# Fitting a nanobody to a PadR-like regulator

A tyrosine on one helix of the target, a PadR-like transcriptional regulator from Actinomycetes, meets all three binding loops of the starting nanobody. Every structure and binding outcome here is computed, not measured.

Target sequence: MTGPLLDVLEVLLEHAGGREKPYGWVIMKAVGRSGPTVYGVLDRLEEWGWVTGTWEELSEDEGRPRRRCYEVTPTGRVRAEALLMQRNRPARGFTLFRSPVSDGAR

Starting nanobody: EVQLVESGGGLVQAGGSLRLSCVASGISYDVPHWAWYRQPPGNERDWVATIEFKHPDYADSVKGRFTVSRDNAKNTLYLQMNSLEPEDTATYYCWDMFEDIWGQGTLVTVSS

The two are predicted to dock like this:
């Protein structure tokens, strides 16, 4: 497991359960790594079945490219949380007496 | 410095086919997100097709007729255009979304 893979998992878990699924550019910006690195990780996570990518729905009047949005699968959520705990990188937030602490660079 | 160069445009009869190529130079990695756009004469540039890593997507107007593909060993993006119609006449551009770099364009003219 590499640092980029762990960084992408953290970002995806932060968006899990949210109203919007992040697309690649959002993930890249949040992770602070290059496109080839981030998309290589996303492809590997899709192959593992931990992440699913789907094309956004656009209205007929929007002439821009559809963006591919990503979310963790139920299996991926369990696996990613376990992996991050093993690496001392637990998912954000949750204790009754603590606010989530984030590294603003991440 | 990344540069994109399109080729393969030309004059073709309606119902015909063309294959466009876009070669990326100045990079040492697979381009993760490539797109084809086209600009019909006197009109704005319209999205045609995208390939995100290995996942293609198409504008409704070309779905089923055009196929986008890539050859990573050659850093080349392709657009196979079949069943061409006069309204497909345009200058076709390739675009690297993350570098925000456009090619120079290649003209496709479809005669009726």
């Amino acid at each position: 497991m590499t640092g980029p893979l762990l960084d992408v998992l953290e970002v995806l878990l932060e968006h899990a359960g949210g109203r919007e699924k992040p697309y690649g550019w959002v993930i890249m910006k949040a992770v602070g790594r290059s496109g080839p690195t981030v998309y290589g990780v996303l492809d590997r996570l899709e192959e593992w079945g931990w992440v699913t990518g789907t094309w956004e729905e656009l209205s007929e009047d929007e002439g821009r490219p559809r963006r591919r949005c990503y979310e963790v699968t139920p299996t991926g959520r369990v696996r990613a949380e376990a992996l991050l705990m093993q690496r001392n990188r637990p998912a954000r937030g949750f204790t009754l007496f603590r606010s989530p602490v984030s590294d603003g660079a991440r | 410095e990344v540069q994109l160069v399109e080729s393969g445009g030309g004059l073709v009869q309606a119902g015909g086919s063309l294959r466009l190529s876009c070669v990326a130079s100045g990079i040492s990695y697979d381009v993760p997100h490539w797109a084809w756009y086209r600009q019909p004469p006197g009109n704005e540039r319209d999205w045609v097709a995208t390939i995100e890593f290995k996942h293609p997507d198409y504008a409704d107007s070309v779905k089923g007729r055009f196929t986008v593909s890539r050859d990573n060993a050659k850093n080349t993006l392709y657009l196979q255009m079949n069943s061409l119609e006069p309204e497909d006449t345009a200058t076709y551009y390739c675009w690297d979304m993350f570098e925000d770099i456009w090619g120079q364009g290649t003209l496709v003219t479809v005669s009726s």

Numbering runs sequentially along each chain, not by an antibody scheme. That tyrosine, Tyr39, lies between the target's Met28 and Pro36 on one side and its Asp43, Trp55 and an arginine-rich stretch on the other.

Each candidate is compared with the template, the best design so far. Substituted residues are always the binder's, and the residues they touch are the target's.

## Glu52→Asp/Pro56→Val/Asp57→Gly/Phe98→Leu

In CDR2, Glu52 hydrogen-bonds to Tyr39, Tyr70 and the Arg68 backbone, Pro56 grazes Trp55, and Asp57 forms a salt bridge with Arg66. Phe98, in CDR3, lies against Met28, Gly35 and Tyr39. Could these substitutions cost the binder some grip?

Yes, the predicted grip loosens sharply, and no reliable pose emerges. Shorter side chains may fall short of their polar partners.

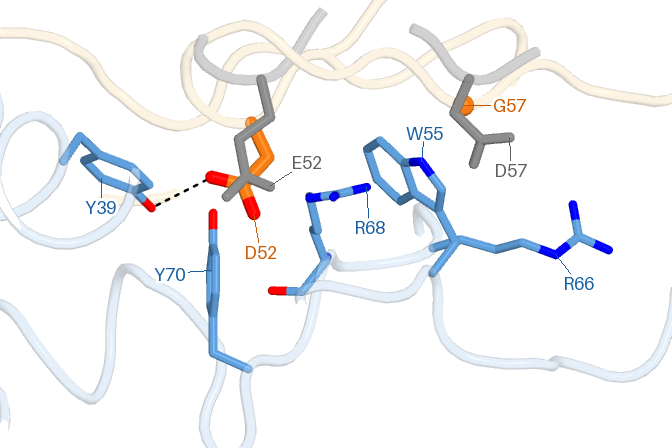
Glu52→Asp/Asp57→Gly near the target's Tyr39, Arg66 and Tyr70, with old side chains gray, new ones orange and target residues blue. Dashes in these pictures mark polar contacts in a single prediction; the discussion ignores those that don't recur across predictions.

## Asp30→Tyr/Phe53→Ile/His55→Gly/Tyr58→Trp

Asp30, in CDR1, brushes Pro36. In CDR2, Phe53 rests on Tyr39 and Asp43, His55 rests on Arg68, and Tyr58 makes a backbone hydrogen bond to Arg66. What does this set do to affinity?

It lowers predicted affinity greatly, leaving the pose uncertain. Losing the rings at 53 and 55 may remove useful packing.

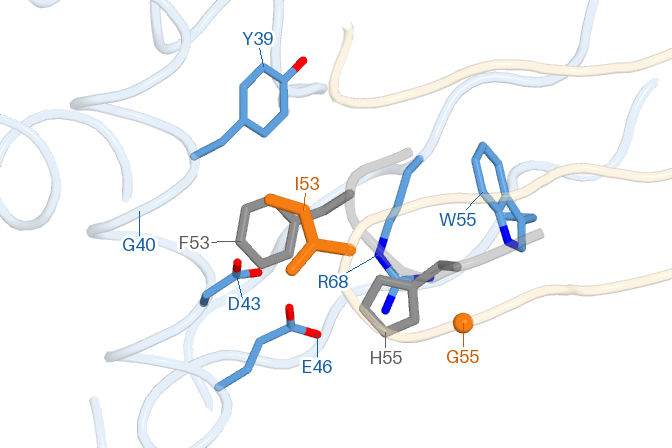
Phe53→Ile/His55→Gly near the target's Tyr39, Asp43 and Arg68.

## Asp57→Ser/Phe98→Asp

Asp57 touches Trp55 as well as Arg66, while Phe98 covers Met28. Would you call this candidate a stronger or weaker binder?

Weaker, by prediction, with no dependable pose. Serine cannot keep the salt bridge, and aspartate probably suits the nonpolar patch poorly.

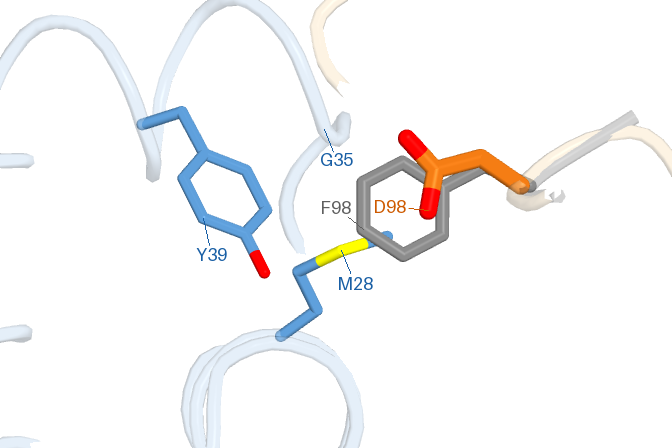
Phe98→Asp, laid onto the template's pose, near the target's Met28, Gly35 and Tyr39.

## Asp30→Asn/Lys54→Glu/Pro56→Asp/Asp57→Gly

Asp30 and Pro56 make only glancing contacts, while CDR2's Lys54 and Asp57 pair with Asp43 and Arg66. Could the grip suffer?

Yes, the modelled grip is far looser and the placement unresolved. Both salt bridges are given up, and Glu54 would likely repel Asp43.

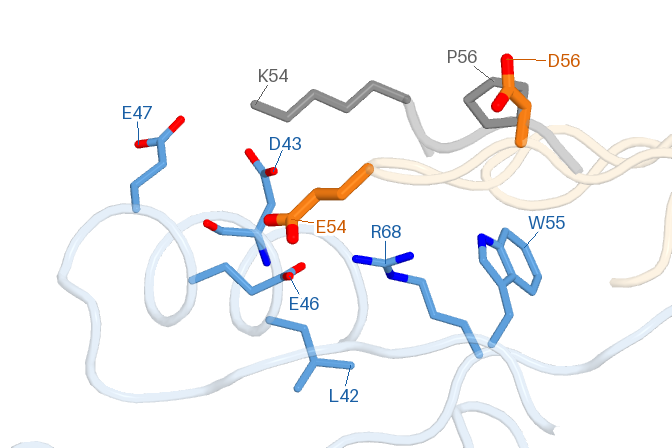
Lys54→Glu/Pro56→Asp, laid onto the template's pose, near the target's Asp43, Glu46 and Trp55.

## Phe53→Leu/Asp57→Tyr

Phe53 leans on Tyr39, and Asp57 pairs with Arg66. What happens to affinity?

Predicted affinity falls steeply, without a trustworthy pose. Tyrosine can stack on arginine but probably cannot replace a complementary charge here.

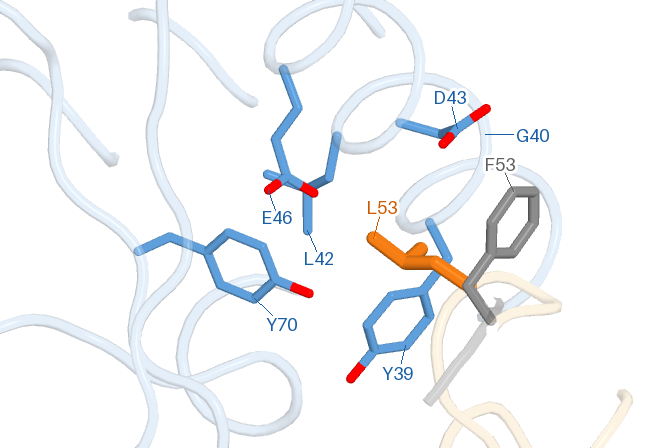
Phe53→Leu near the target's Tyr39 and Asp43.

## Tyr29→His/Pro32→Phe

In CDR1, Tyr29 sits against Pro36 and Pro32 against Tyr39. Would the result bind more strongly or more weakly?

Neither; predicted binding is comparable, and the template stays. Phe32 spreads over Gly35, Pro36 and Tyr39, but His29 finds no steady partner and the binder's Phe98 leaves Tyr39. Gains and losses may cancel.

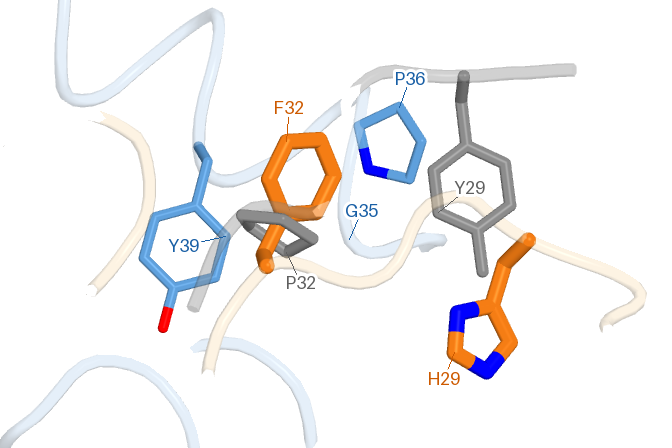
Tyr29→His/Pro32→Phe near the target's Gly35, Pro36 and Tyr39.

## Tyr29→Leu/Pro32→Thr/His55→Asn/Asp57→Arg

The old residues touch Pro36, Tyr39, Arg68 and Arg66, respectively. Could replacing them loosen the hold?

Yes, the computed hold is much looser, and no pose is convincing. Arg57 would face the target's arginines, a plausible source of repulsion.

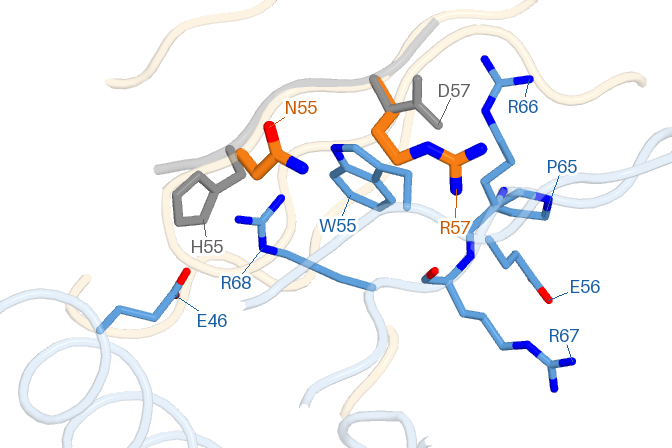
His55→Asn/Asp57→Arg, laid onto the template's pose, near the target's Trp55, Arg66 and Arg68.

## Pro32→Leu/Glu52→Ala/Phe53→Trp/Phe98→Gly

All of the old residues touch Tyr39, with Glu52 also hydrogen-bonding to it. What does exchanging them do to affinity?

Nothing meaningful; predicted affinity holds steady, and the template stays. Ala52 loses the hydrogen bonds, Gly98 only skims Trp25, and the binder's Tyr58 loses its bond to Arg66. However, Leu32 covers Met28, Gly35 and Tyr39, Trp53 hydrogen-bonds to Asp43, and the binder's His33 bonds to Tyr39. These new contacts apparently compensate.

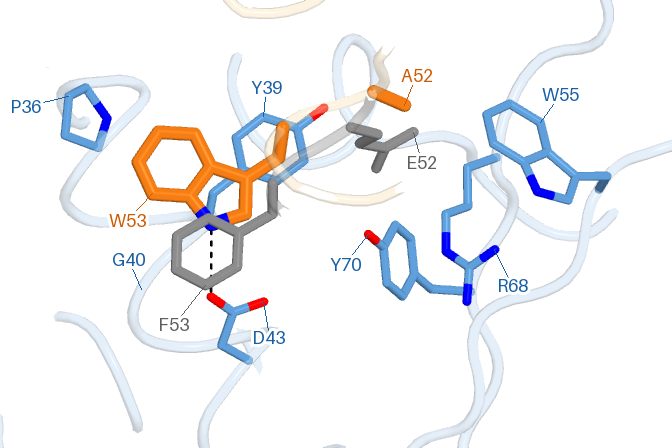
Glu52→Ala/Phe53→Trp near the target's Tyr39, Asp43 and Trp55.

## Phe53→Tyr/Asp57→Pro

Phe53 contacts Tyr39 and Asp43, and Asp57 contacts Trp55 and Arg66. Would you expect a stronger or weaker binder?

Far weaker, in the prediction, with the pose in doubt. Proline removes the charge and constrains the backbone, probably a greater disturbance than tyrosine's added hydroxyl.

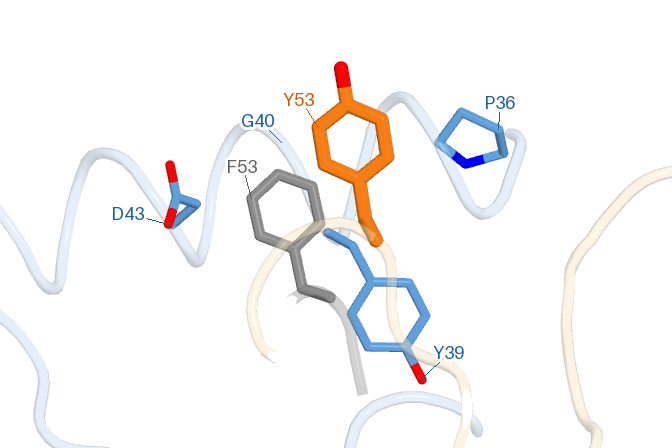
Phe53→Tyr near the target's Pro36, Tyr39 and Asp43.

## Ser28→Asp/Tyr29→Ser

In CDR1, Ser28 has no lasting target contact, and Tyr29 rests on Pro36. Could this pair cost some grip?

No, the predicted grip tightens, and this candidate becomes the template. Asp28 has no steady partner, Ser29 merely brushes Pro36, and the binder's Glu52 slips off Trp55. The contacts do not explain the gain.

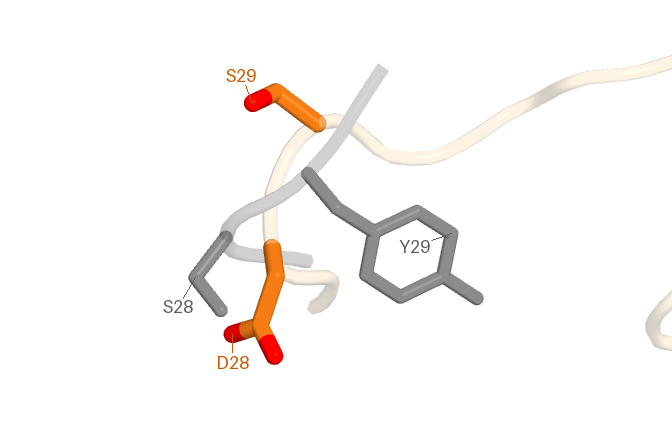
Ser28→Asp/Tyr29→Ser, with the old binder laid onto the new pose and no target residue close enough to draw.

## Phe53→Leu/His55→Arg

Phe53 still lies on Tyr39 and Asp43, and His55 on Arg68. How does affinity respond?

Predicted affinity drops heavily, and the binder has no reliable placement. Arg55 may be repelled by Arg68.

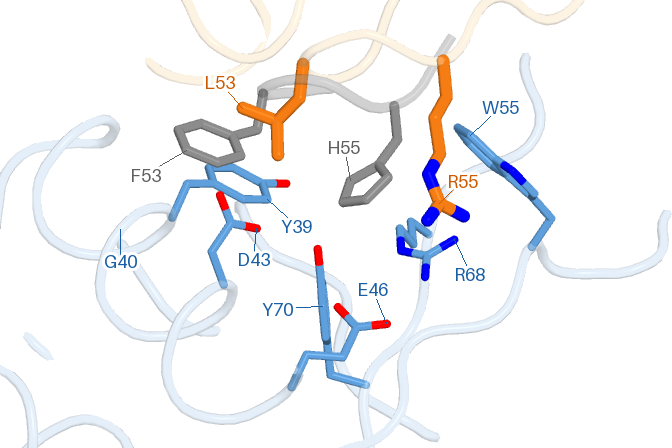
Phe53→Leu/His55→Arg near the target's Tyr39, Asp43 and Arg68.

## Phe53→Gly/Asp57→Asn

Phe53 packs against Tyr39, and Asp57 keeps its salt bridge to Arg66. Would this pair make the binder stronger or weaker?

Weaker, as modelled, with an uncertain pose. Asparagine keeps aspartate's shape without its charge, suggesting that the charge matters, although the ring at 53 disappears too.

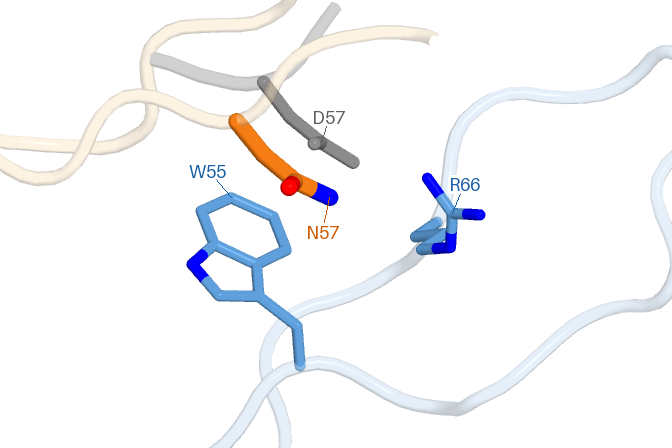
Asp57→Asn near the target's Trp55 and Arg66.

## Asp30→His/Pro56→Ala/Asp57→Trp/Phe98→Ile

In this template, Asp30 rests on Pro36 and Phe98 on Trp25 and Met28. Pro56 grazes Trp55, and Asp57 pairs with Arg66. Could the grip slip?

Yes, the predicted grip slips badly, and no credible pose results. A bulky, neutral ring in place of the salt bridge is one likely cause.

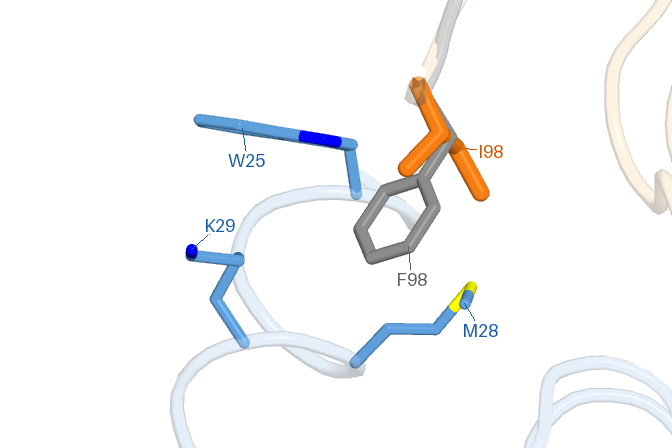
Phe98→Ile, laid onto the template's pose, near the target's Trp25, Met28 and Lys29.

## Asp30→Arg/His55→Ser

Asp30 touches Pro36, and His55 touches Arg68. What do these substitutions do to affinity?

They lower computed affinity greatly and leave the pose unsettled. Serine may be too short to reach Arg68, though the charge reversal at 30 could also contribute.

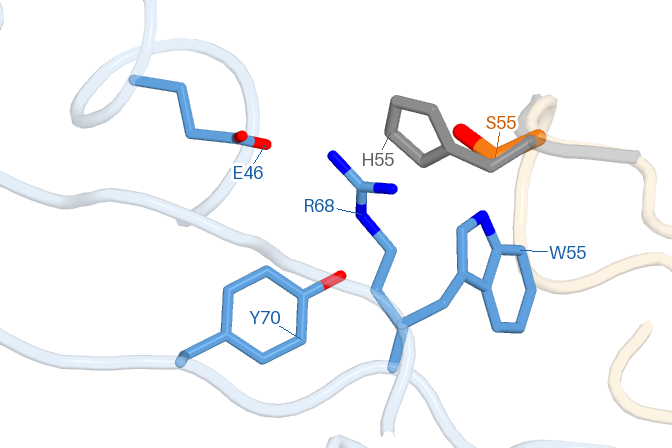
His55→Ser, laid onto the template's pose, near the target's Glu46, Trp55 and Arg68.

## Lys54→Leu/Pro56→Arg

Lys54 forms a salt bridge with Asp43, and Pro56 lightly touches Trp55. Is the result stronger or weaker?

Weaker, according to the prediction. Leu54 has no steady contact, while Arg56 still only grazes Trp55. The lost charge pair is a plausible cause, as is losing proline's rigidity.

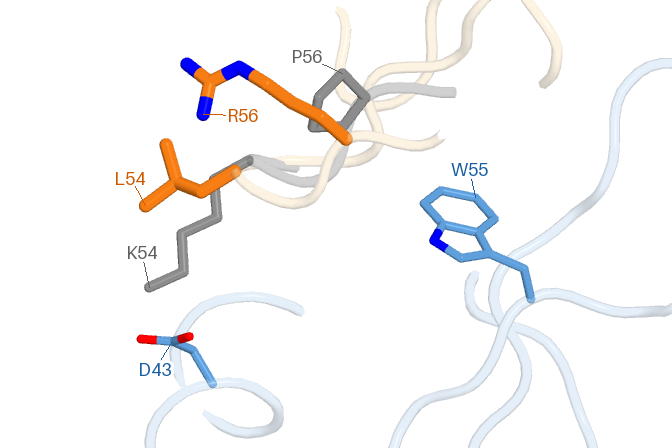
Lys54→Leu/Pro56→Arg near the target's Asp43 and Trp55.

## Thr50→Gly/Pro56→Glu

These CDR2 residues only skim Pro65 and Trp55, respectively. Could changing them cost any grip?

Yes, the modelled grip loosens greatly, with no dependable pose. Such light contacts do not explain the loss; the old residues may support the loop's shape.

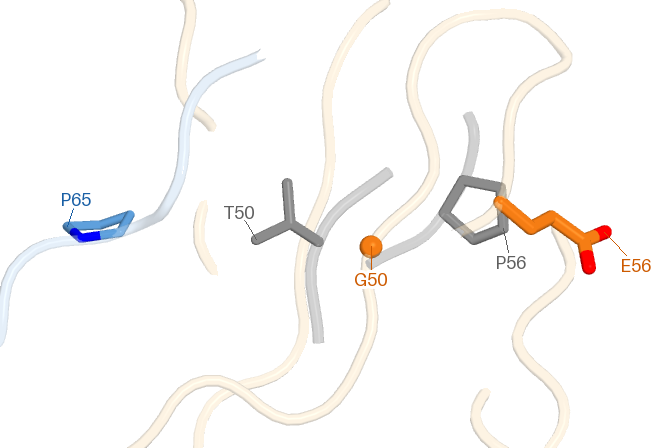
Thr50→Gly/Pro56→Glu near the target's Pro65.

## Pro32→Ile/His33→Phe

In CDR1, Pro32 lies on Gly35 and Tyr39, and His33 just reaches Arg66. What does this pair do to affinity?

It raises predicted affinity greatly, and the candidate becomes the template. Ile32 covers Gly35, Pro36 and Tyr39, Phe33 settles against Trp25, Met28 and Tyr39, and the binder's Met97 gains contact with Pro65. Together, the new side chains probably bury this nonpolar surface more fully.

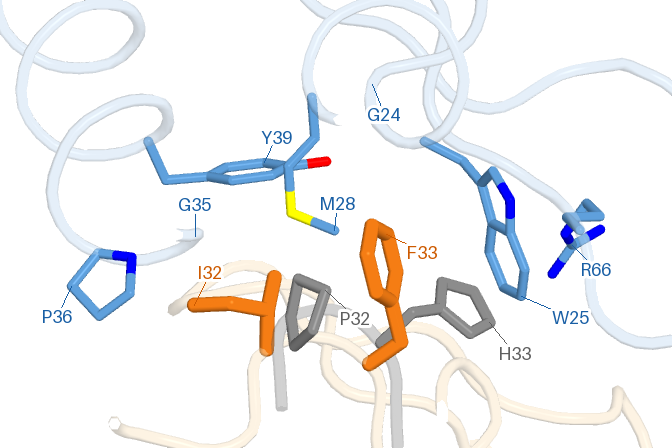
Pro32→Ile/His33→Phe near the target's Trp25, Met28, Pro36 and Tyr39.

## Val31→Ile/Phe53→Gly/Tyr58→Arg/Phe98→Glu

Val31, in CDR1, has no steady partner. Phe53 rests on Tyr39 and Asp43, Tyr58 makes its backbone bond to Arg66, and Phe98 touches Trp25, Met28 and Lys29. Would you call the result stronger or weaker?

Stronger, by prediction, and it becomes the template. Ile31 stays clear of the target, Gly53 grazes Tyr39, Arg58 keeps the backbone bond, and Glu98 rests on Trp25. The binder's Asp30 leaves Pro36, but its His55 gains a hydrogen bond to Glu46 and its framework Asp60 a salt bridge to Arg66.

With Ile32 and Phe33 covering the nonpolar patch, the old rings may be dispensable, letting CDR2 settle differently. No single substitution can take the credit.

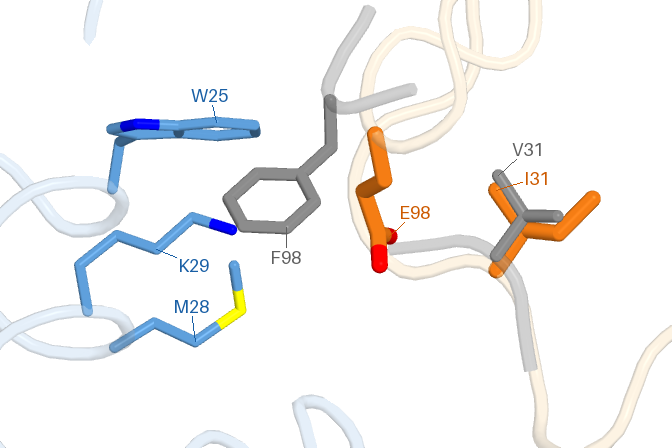
Val31→Ile/Phe98→Glu near the target's Trp25, Met28 and Lys29.

## Gly53→Asp/Asp57→Glu

Gly53 skims Tyr39, while Asp57 touches Trp55 and pairs with Arg66. Could these substitutions loosen the grip?

Yes, the predicted grip loosens sharply. Glu57 keeps the salt bridge and Asp53 lies on Tyr39, but the binder's Lys54 leaves Asp43, its Met97 leaves Pro65, and its Lys63 approaches the like-charged Arg66. The longer acid may shift the loop, or Asp53 may sit too near Asp43.

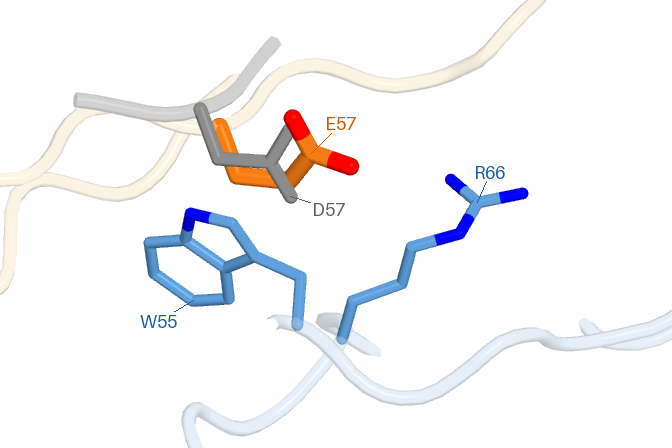
Asp57→Glu near the target's Trp55 and Arg66.

## What the target wants

The best design carries Ser28→Asp/Tyr29→Ser/Val31→Ile/Pro32→Ile/His33→Phe/Phe53→Gly/Tyr58→Arg/Phe98→Glu. It is predicted to bind far better than the start, with a confidently modelled interface.

Final nanobody: EVQLVESGGGLVQAGGSLRLSCVASGIDSDIIFWAWYRQPPGNERDWVATIEGKHPDRADSVKGRFTVSRDNAKNTLYLQMNSLEPEDTATYYCWDMEEDIWGQGTLVTVSS

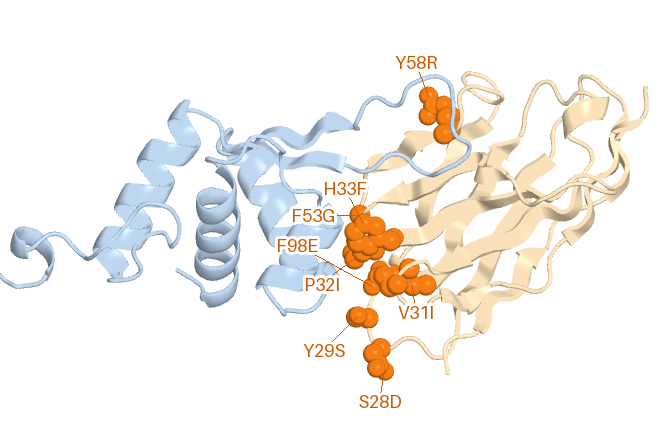
The final complex, with the target pale blue, the binder pale orange and side chains that differ from the start as orange spheres.

The predictions favor hydrophobic side chains at binder positions 32 and 33, with isoleucine and phenylalanine covering the target's Trp25, Met28, Gly35, Pro36 and Tyr39. With that pair present, binder positions 53 and 98 need no ring. The binder's Tyr37, Trp47 and Met97 pack around the target's Pro65.

Elsewhere, they favor polar partners: the binder's Asp57 and Asp60 for the target's Arg66, its Lys54 beside Asp43, and its His55 for Glu46 and Arg68. The binder's Glu52 hydrogen-bonds to Tyr39, though its loss can be offset, and position 58 reaches Arg66 through a backbone bond that both tyrosine and arginine allow.

They disfavor replacing the binder's Lys54, His55, Pro56 or Asp57, even with glutamate at 57. Every candidate altering that stretch fares worse, although none changes just one residue. Above all, the predictions favor keeping this loop intact and avoiding like charges opposite the target's Asp43, Arg66 and Arg68.